Side-chain changes in a minibinder against a DUF1654 domain-containing protein

Target, a DUF1654 domain-containing protein from Gammaproteobacteria: MILAFPSPYERLSRRVSRAIQTATCHRRQQLVIMRQPGETQDDWSRLMARLAREAAVSVISITADDILLSWRARATESA

Starting design, a minibinder of 91 residues: SLAEVAEAALQALTAAMDAYATQFHLYVKRKTSDPGIIQKHADALEGKFEKVFEKLERQLKKAKSADEIAKLLEESLKEAEKVFEEEKKKV

Folding the sequences together gives this model.
Amino acid sequence: MILAFPSPYERLSRRVSRAIQTATCHRRQQLVIMRQPGETQDDWSRLMARLAREAAVSVISITADDILLSWRARATESA
Amino acid sequence: SLAEVAEAALQALTAAMDAYATQFHLYVKRKTSDPGIIQKHADALEGKFEKVFEKLERQLKKAKSADEIAKLLEESLKEAEKVFEEEKKKV
Repeated sequence: MILAFPSPYERLSRRVSRAIQTATCHRRQQLVIMRQPGETQDDWSRLMARLAREAAVSVISITADDILLSWRARATESA
Repeated sequence: SLAEVAEAALQALTAAMDAYATQFHLYVKRKTSDPGIIQKHADALEGKFEKVFEKLERQLKKAKSADEIAKLLEESLKEAEKVFEEEKKKV
């Protein structure tokens, strides 16, 4: 049962999660994320703080609206 | 230990690549405001950096001394710089 539209924060979080998932599937070790029109600074900051706290990923601010996510050096031995 | 030296080498290459990626993003944004084009160039840089990093990882598994690791790191840093400069020319 679907009861509500996703919040702006939920939409942002899903967009970034899908981008990370796609990058991981392609064996990428870094990803640039740019804040889009309609994504508020508050939601953006909340998400960046969560990523920095909860993931084995470096969150590097390039500009107020652009970040670099990097999880290089966490790579495992290739088969 | 040799493992600690190898890990330090990977961390050094990572730091260099992160710095290059940051500089590269700013460089591309000076040339265009189109988010799709900016993202395309960022993806291309990462693809090339991934290959350089994976090569160093494989080489470090075979390395027998700290001196060998230092040489491999220097070579990888030169490769990363070359990739960075070459990708800038495509913008």

The site is a set of target strands and their adjoining loops. Target V32, M34, I60, I62 and L68 form a hydrophobic patch, bordered by the acidic D66, the polar Q29, Q30 and S70, and the basic R28 and R72. The binder meets this surface with helices 1 and 2. All structures and binding outcomes described here are computed predictions, not measurements. Each trial is made on the running best, initially the starting design.

Trial 1. Benchmarked against the running best, the E7→L variant ranks far lower for predicted binding. Neither glutamate nor leucine holds a steady target contact at this helix 1 position. The binder shifts on the target, but the local contacts do not explain the loss. The change is dropped.

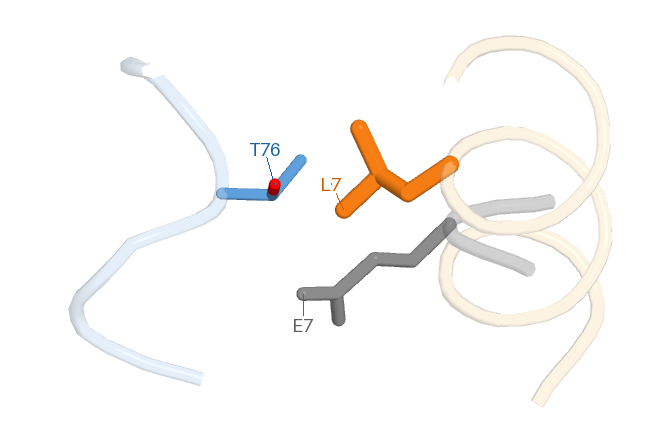
Binder E7→L near target T76, with the old side chain in gray, the new one in orange and the target in blue. Only one of the repeated predictions is pictured each time, with dashes for its possible hydrogen bonds; the text goes by what most predictions agree on, which may be fewer bonds.

Trial 2. The sequence containing H25→L, Q39→I and F53→W is predicted to bind far more loosely. In the running best, binder H25 lies against target M34, I62 and D66 and hydrogen-bonds to that aspartate. On helix 2, Q39 grazes target L31, V32 and M34, and F53 rests on target R72. The variant cannot be placed reliably, so the loss cannot be traced to any one change, and none is kept.

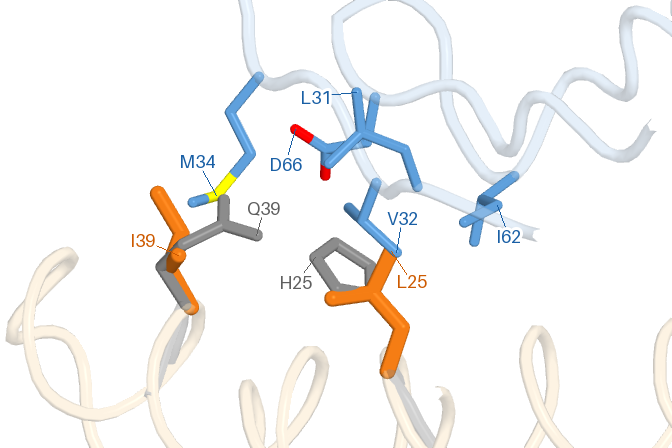
Binder H25→L and Q39→I, overlaid on the earlier pose, with target L31, V32, M34, I62 and D66.

Trial 3. With L26→Y, A42→L and F53→W, the binder is expected to bind far less tightly than the running best. The original residues touch target I62, V32 and R72, respectively. Every replacement is larger, so crowding is plausible, although there is no dependable model of the complex to confirm it. All three are discarded.

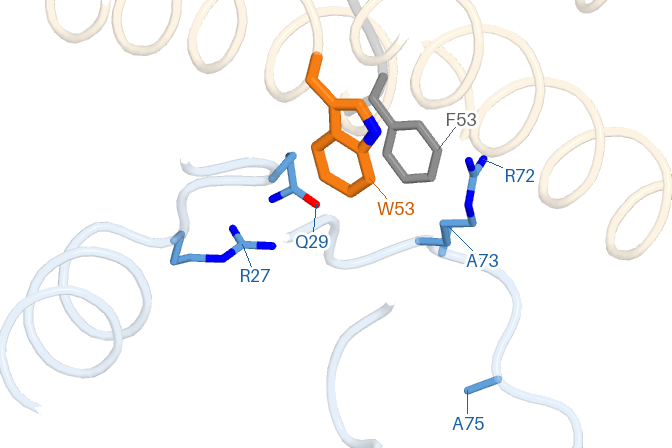
Binder F53→W with target R27, Q29, R72, A73 and A75.

Trial 4. Compared with the running best, the E46→K variant ranks far lower for computed binding. Binder E46, on helix 2, lies along target R28, Q29 and Q30, hydrogen-bonds to the backbone of both glutamines and forms a salt bridge with target R72. The lysine variant finds no convincing position. A long, positive side chain is probably ill suited to a spot flanked by arginines, and the change is dropped.

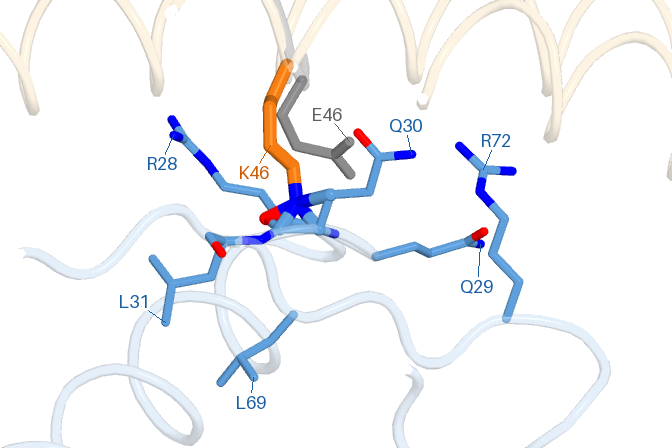
Binder E46→K with target R28, Q29, Q30 and R72.

Trial 5. The sequence containing K29→N, Q39→L and E46→S is modelled as binding far more loosely. It gives up the charges that pair binder K29 with target D66 and binder E46 with target R72, along with the amide of binder Q39. Its placement is uncertain and the individual effects cannot be separated. The starting design stands.

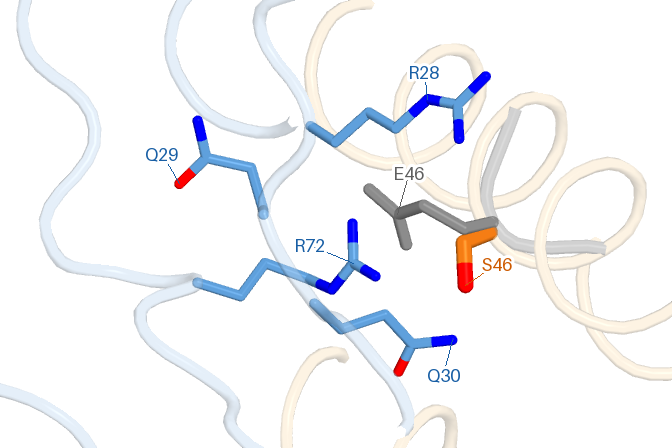
Binder E46→S, overlaid on the earlier pose, with target R28, Q29, Q30 and R72.

Trial 6. The T22→Y, H25→M and Q39→Y variant is predicted to bind far less tightly than the running best. Binder T22 and H25, a turn apart on helix 1, both touch target I62. Two added aromatic rings may overfill the space above the strands, but no trustworthy arrangement emerges to test that reading. The changes are set aside.

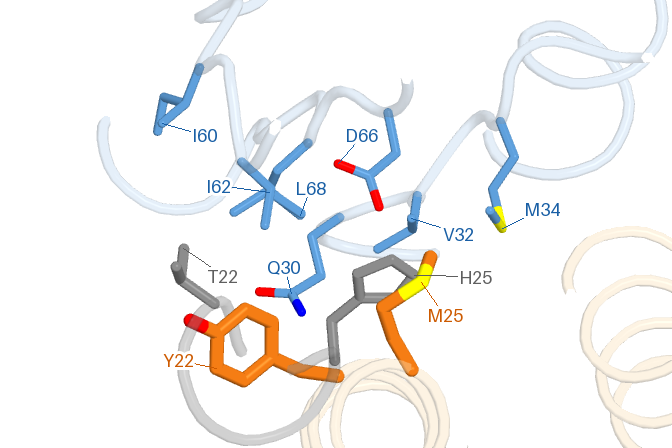
Binder H25→M and T22→Y over target V32, M34, I60, I62, D66 and L68.

Trial 7. Benchmarked against the running best, the A21→W variant ranks far lower for predicted binding. The methyl group of binder A21 sits directly on target L68, whereas the tryptophan variant has no well-defined docking. Helix 1 probably runs too close to the strands here to admit an indole ring. Alanine is retained.

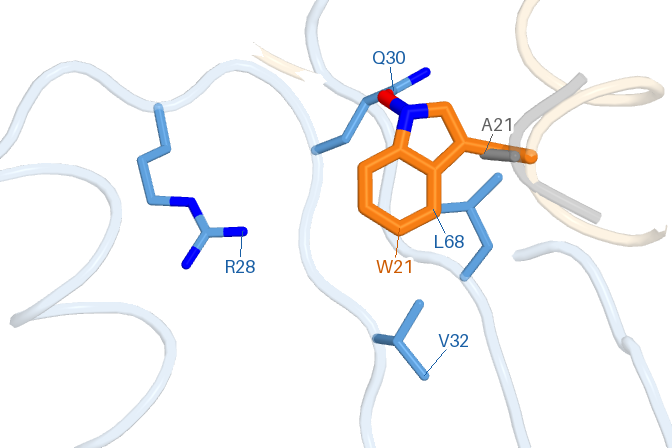
Binder A21→W with target R28, Q30, V32 and L68.

Trial 8. The sequence containing H25→Y is expected to bind more loosely. Tyrosine preserves the contacts with target M34, I62 and D66, including the hydrogen bond, and also reaches target V32. Meanwhile, binder A42 loses its contact with target V32 and binder P35 gains one with target M34. The longer, hydroxyl-tipped side chain may alter how helix 2 is seated. Histidine stays.

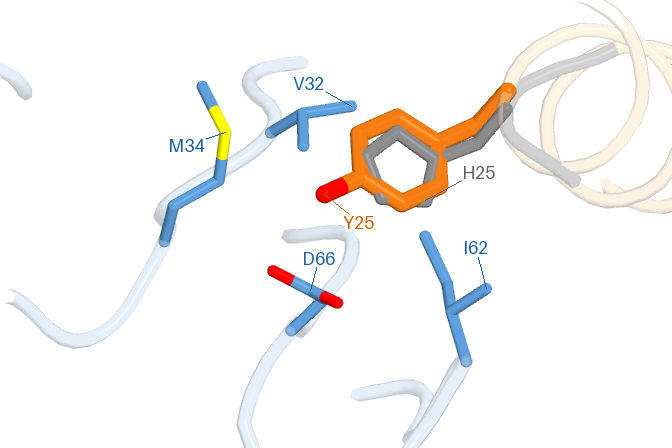
Binder H25→Y with target V32, M34, I62 and D66.

Trial 9. With D18→Y, L26→F and Q39→M, the binder is computed to bind far less tightly than the running best. Binder D18 fits against target I60 and L68 and hydrogen-bonds to target S70, while binder L26 covers target I62. A bulky ring might not reproduce the short polar contact of aspartate, but the variant has no reliable geometry and either other change could contribute. None is carried forward.

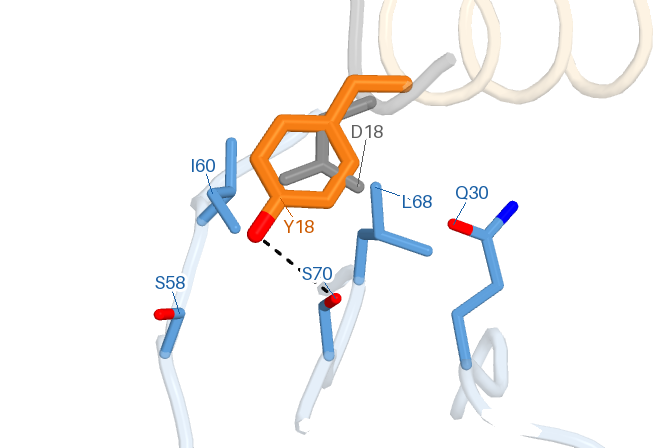
Binder D18→Y with target Q30, S58, I60, L68 and S70.

Trial 10. Set against the running best, the E46→A variant ranks far higher for predicted binding. Alanine still touches target R28 and Q30, but forfeits the hydrogen bonds to the target backbone and the salt bridge with target R72. In exchange, target Q30 gains hydrogen bonds with binder D18 and the backbone of binder M17. A plausible inference is that a small side chain lets target Q30 settle against helix 1, whereas glutamate and lysine take up room and bring a charge that is costly to bury. Serine is also small, but trial 5 couples it to two other changes. This variant becomes the running best.

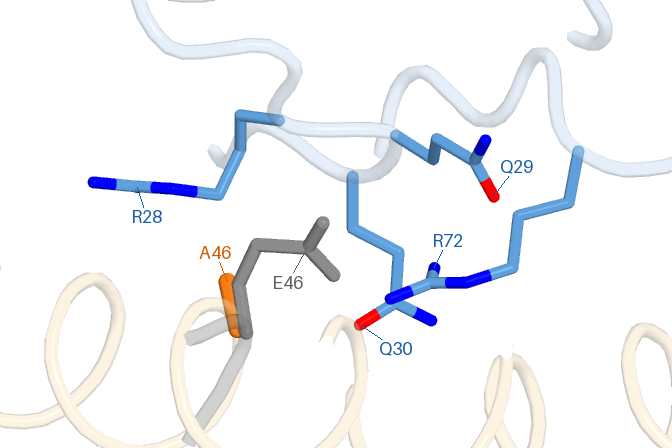
Binder E46→A with target R28, Q29, Q30 and R72.

Trial 11. The sequence containing T22→M, H25→V and A46→K is predicted to bind far more loosely. It alters two binder residues that touch target I62, removes the hydrogen bond to target D66 and puts lysine where alanine meets target R28 and Q30. The new contacts cannot be assigned with confidence. The result agrees with trial 4, though lysine is not isolated here, and the changes are dropped.

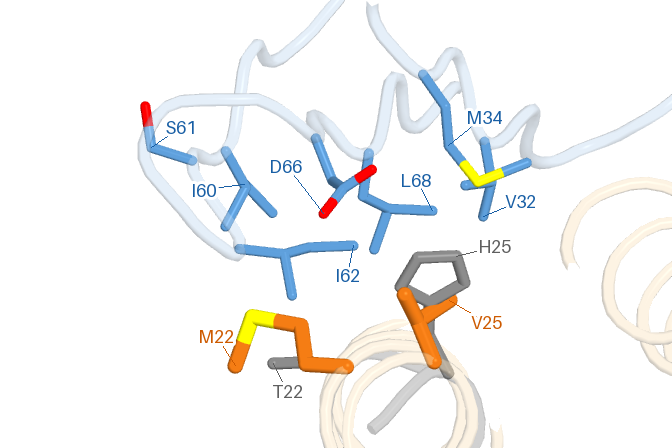
Binder H25→V and T22→M over target V32, M34, I60, I62, D66 and L68.

Trial 12. The F53→Q variant is expected to bind about as tightly as the running best. Binder F53 now leans on target Q29, and glutamine does the same. This helix 2 contact with a polar loop residue apparently needs no aromatic ring. With no clear gain, phenylalanine remains.

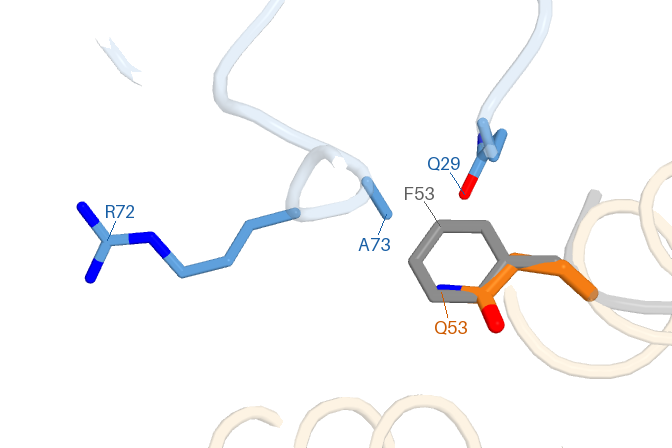
Binder F53→Q with target Q29, R72 and A73.

Trial 13. Relative to the running best, the L26→A, Q39→M and E57→R variant ranks far lower for modelled binding. Binder L26 contacts target I62, binder Q39 now hydrogen-bonds to the backbone of target V32 and lies against target M34, and binder E57 has no lasting partner. Alanine offers less hydrophobic surface and methionine lacks the amide for that bond. Either could matter, but the bound arrangement is unresolved. The running best is unchanged.

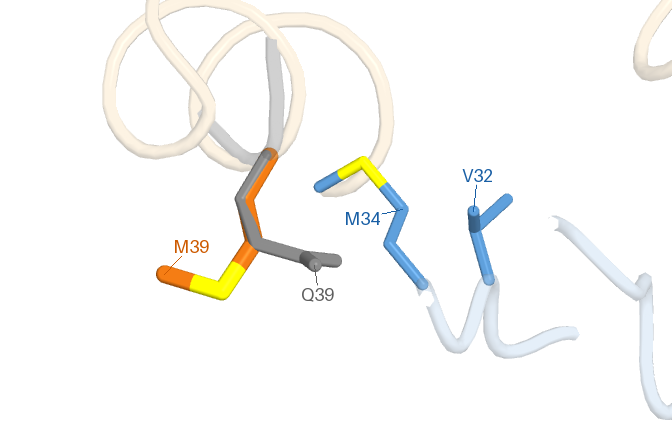
Binder Q39→M, overlaid on the earlier pose, with target V32 and M34.

Trial 14. The sequence containing T22→V is predicted to bind with essentially unchanged tightness. Threonine and valine are both β-branched and similar in size, and both sit against target I62. Shape therefore seems to matter more here than the hydroxyl group. The change is not adopted in this trial.

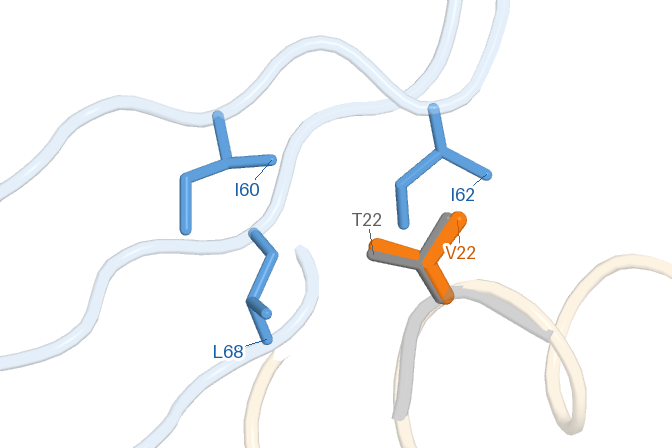
Binder T22→V with target I60, I62 and L68.

Trial 15. With E7→L, T22→V and E50→G, the binder is computed to bind more tightly than the running best. Where binder E7 only brushes target A73 and T76, leucine settles onto target A73, R74 and A75. Binder V22 keeps the contact with target I62. On helix 2, glycine gives up most of the contact that binder E50 makes with target R27, and binder E54, a turn along, takes up that arginine. Since T22→V alone is neutral, the gain may come from the leucine, the rearrangement around the arginine or the combination. The contrast with trial 1, where the same leucine finds no partner, suggests that its effect depends on the rest of the interface. All three changes enter the running best.

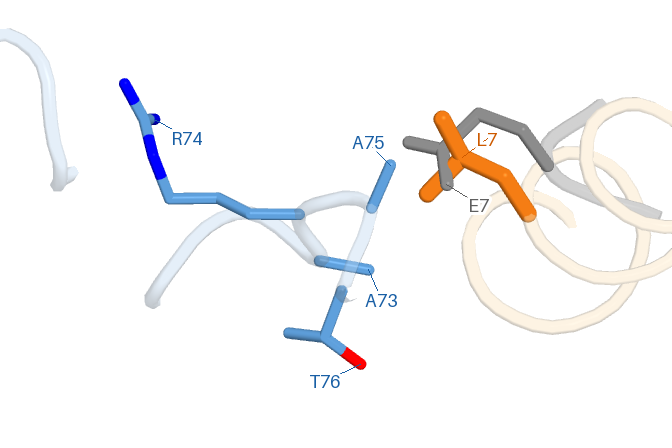
Binder E7→L with target A73, R74, A75 and T76.

Trial 16. Benchmarked against the running best, the K61→A variant ranks about equally for predicted binding. Neither residue makes a persistent target contact from this part of helix 2, which is consistent with the lack of effect. Lysine is retained.

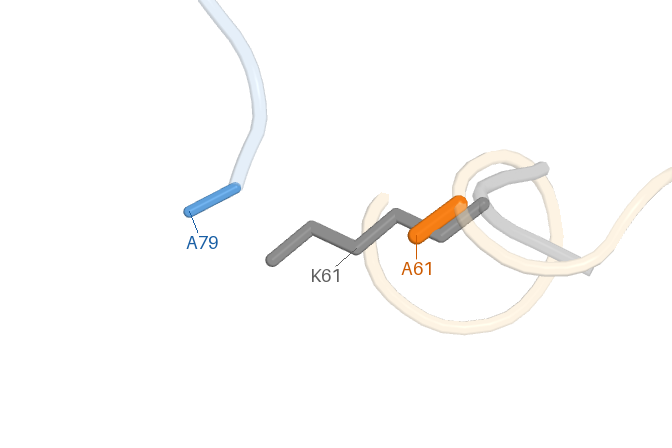
Binder K61→A with target A79.

Trial 17. The sequence containing H25→F is modelled as binding with much the same tightness. Phenylalanine keeps the packing against target M34, I62 and D66 and adds target V32, but cannot hydrogen-bond to the aspartate. That bond thus appears dispensable, or is offset by the extra hydrophobic contact. The poorer result for tyrosine in trial 8 could reflect its added length or the different background. Histidine remains.

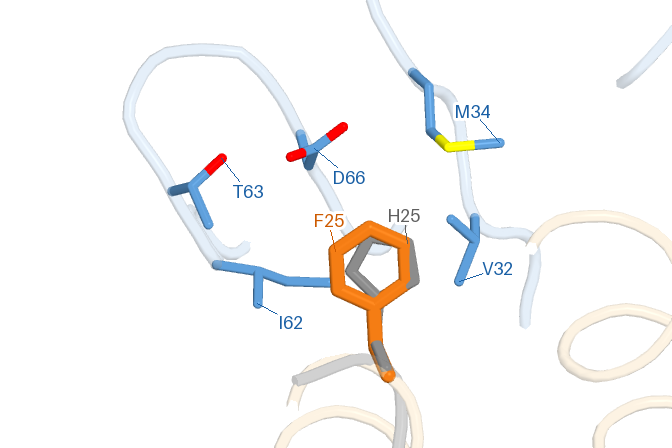
Binder H25→F with target V32, M34, I62, T63 and D66.

Trial 18. The D18→N, P35→K and F53→Y variant is expected to bind about as tightly as the running best. Asparagine preserves the hydrogen bonds to target Q30 and S70 and the packing against target I60 and L68, suggesting that a negative charge is unnecessary here. Binder P35 only skims target M34, whereas lysine hydrogen-bonds to the backbone of target R35. Tyrosine stays on target Q29, and the backbone of binder D43 gains a hydrogen bond to target R28. The added bonds bring no clear net benefit, and the changes are not kept.

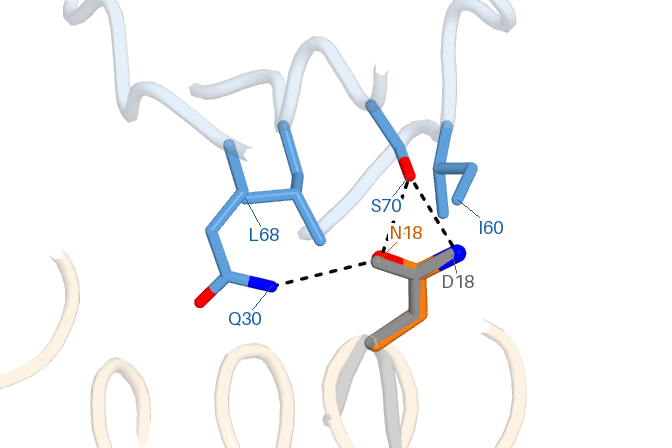
Binder D18→N with target Q30, I60, L68 and S70.

The best design overall is that of trial 15. It carries E7→L, T22→V, E46→A and E50→G, ranks far above the starting design for predicted binding and has a confidently modelled interface.

Final sequence: SLAEVALAALQALTAAMDAYAVQFHLYVKRKTSDPGIIQKHADALAGKFGKVFEKLERQLKKAKSADEIAKLLEESLKEAEKVFEEEKKKV

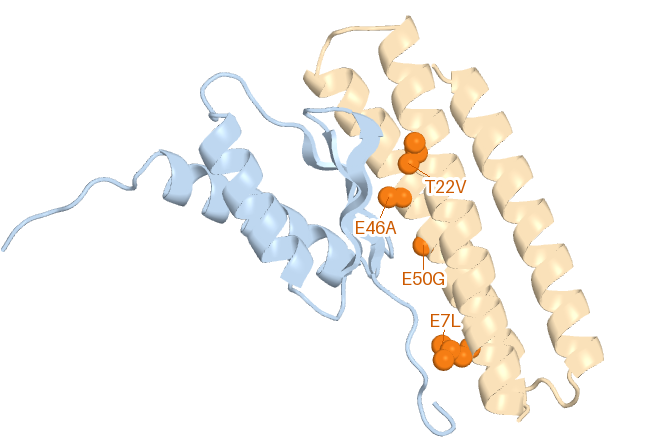
The whole final complex, with the target in pale blue, the binder in pale orange and the side chains that differ from the start as orange spheres.

Against this target, the predictions favor a close, uncrowded fit over the hydrophobic strands. Binder A21 meets target L68, binder V22 and L26 meet target I62, and binder I38 and A42 meet target M34 and V32, respectively. Binder position 22 accepts threonine or valine, and position 25 histidine or phenylalanine. The clearest single gain is alanine at position 46, which is accompanied by hydrogen bonding between target Q30 and position 18, where aspartate or asparagine serves.

Around this core, the favored design pairs binder K29 with target D66, binder Q39 with the backbone of target V32, binder E54 with target R27, and binder L7 with the target loop from A73 to A75, although no trial shows a separate benefit for these contacts. Binder position 53 tolerates glutamine or tyrosine, and position 61 alanine. The predictions argue against tryptophan at 21, a long charged residue at 46 and, at least in the starting background, tyrosine at 25 or leucine alone at 7. They also disfavor changing the size or polarity of several central side chains at once.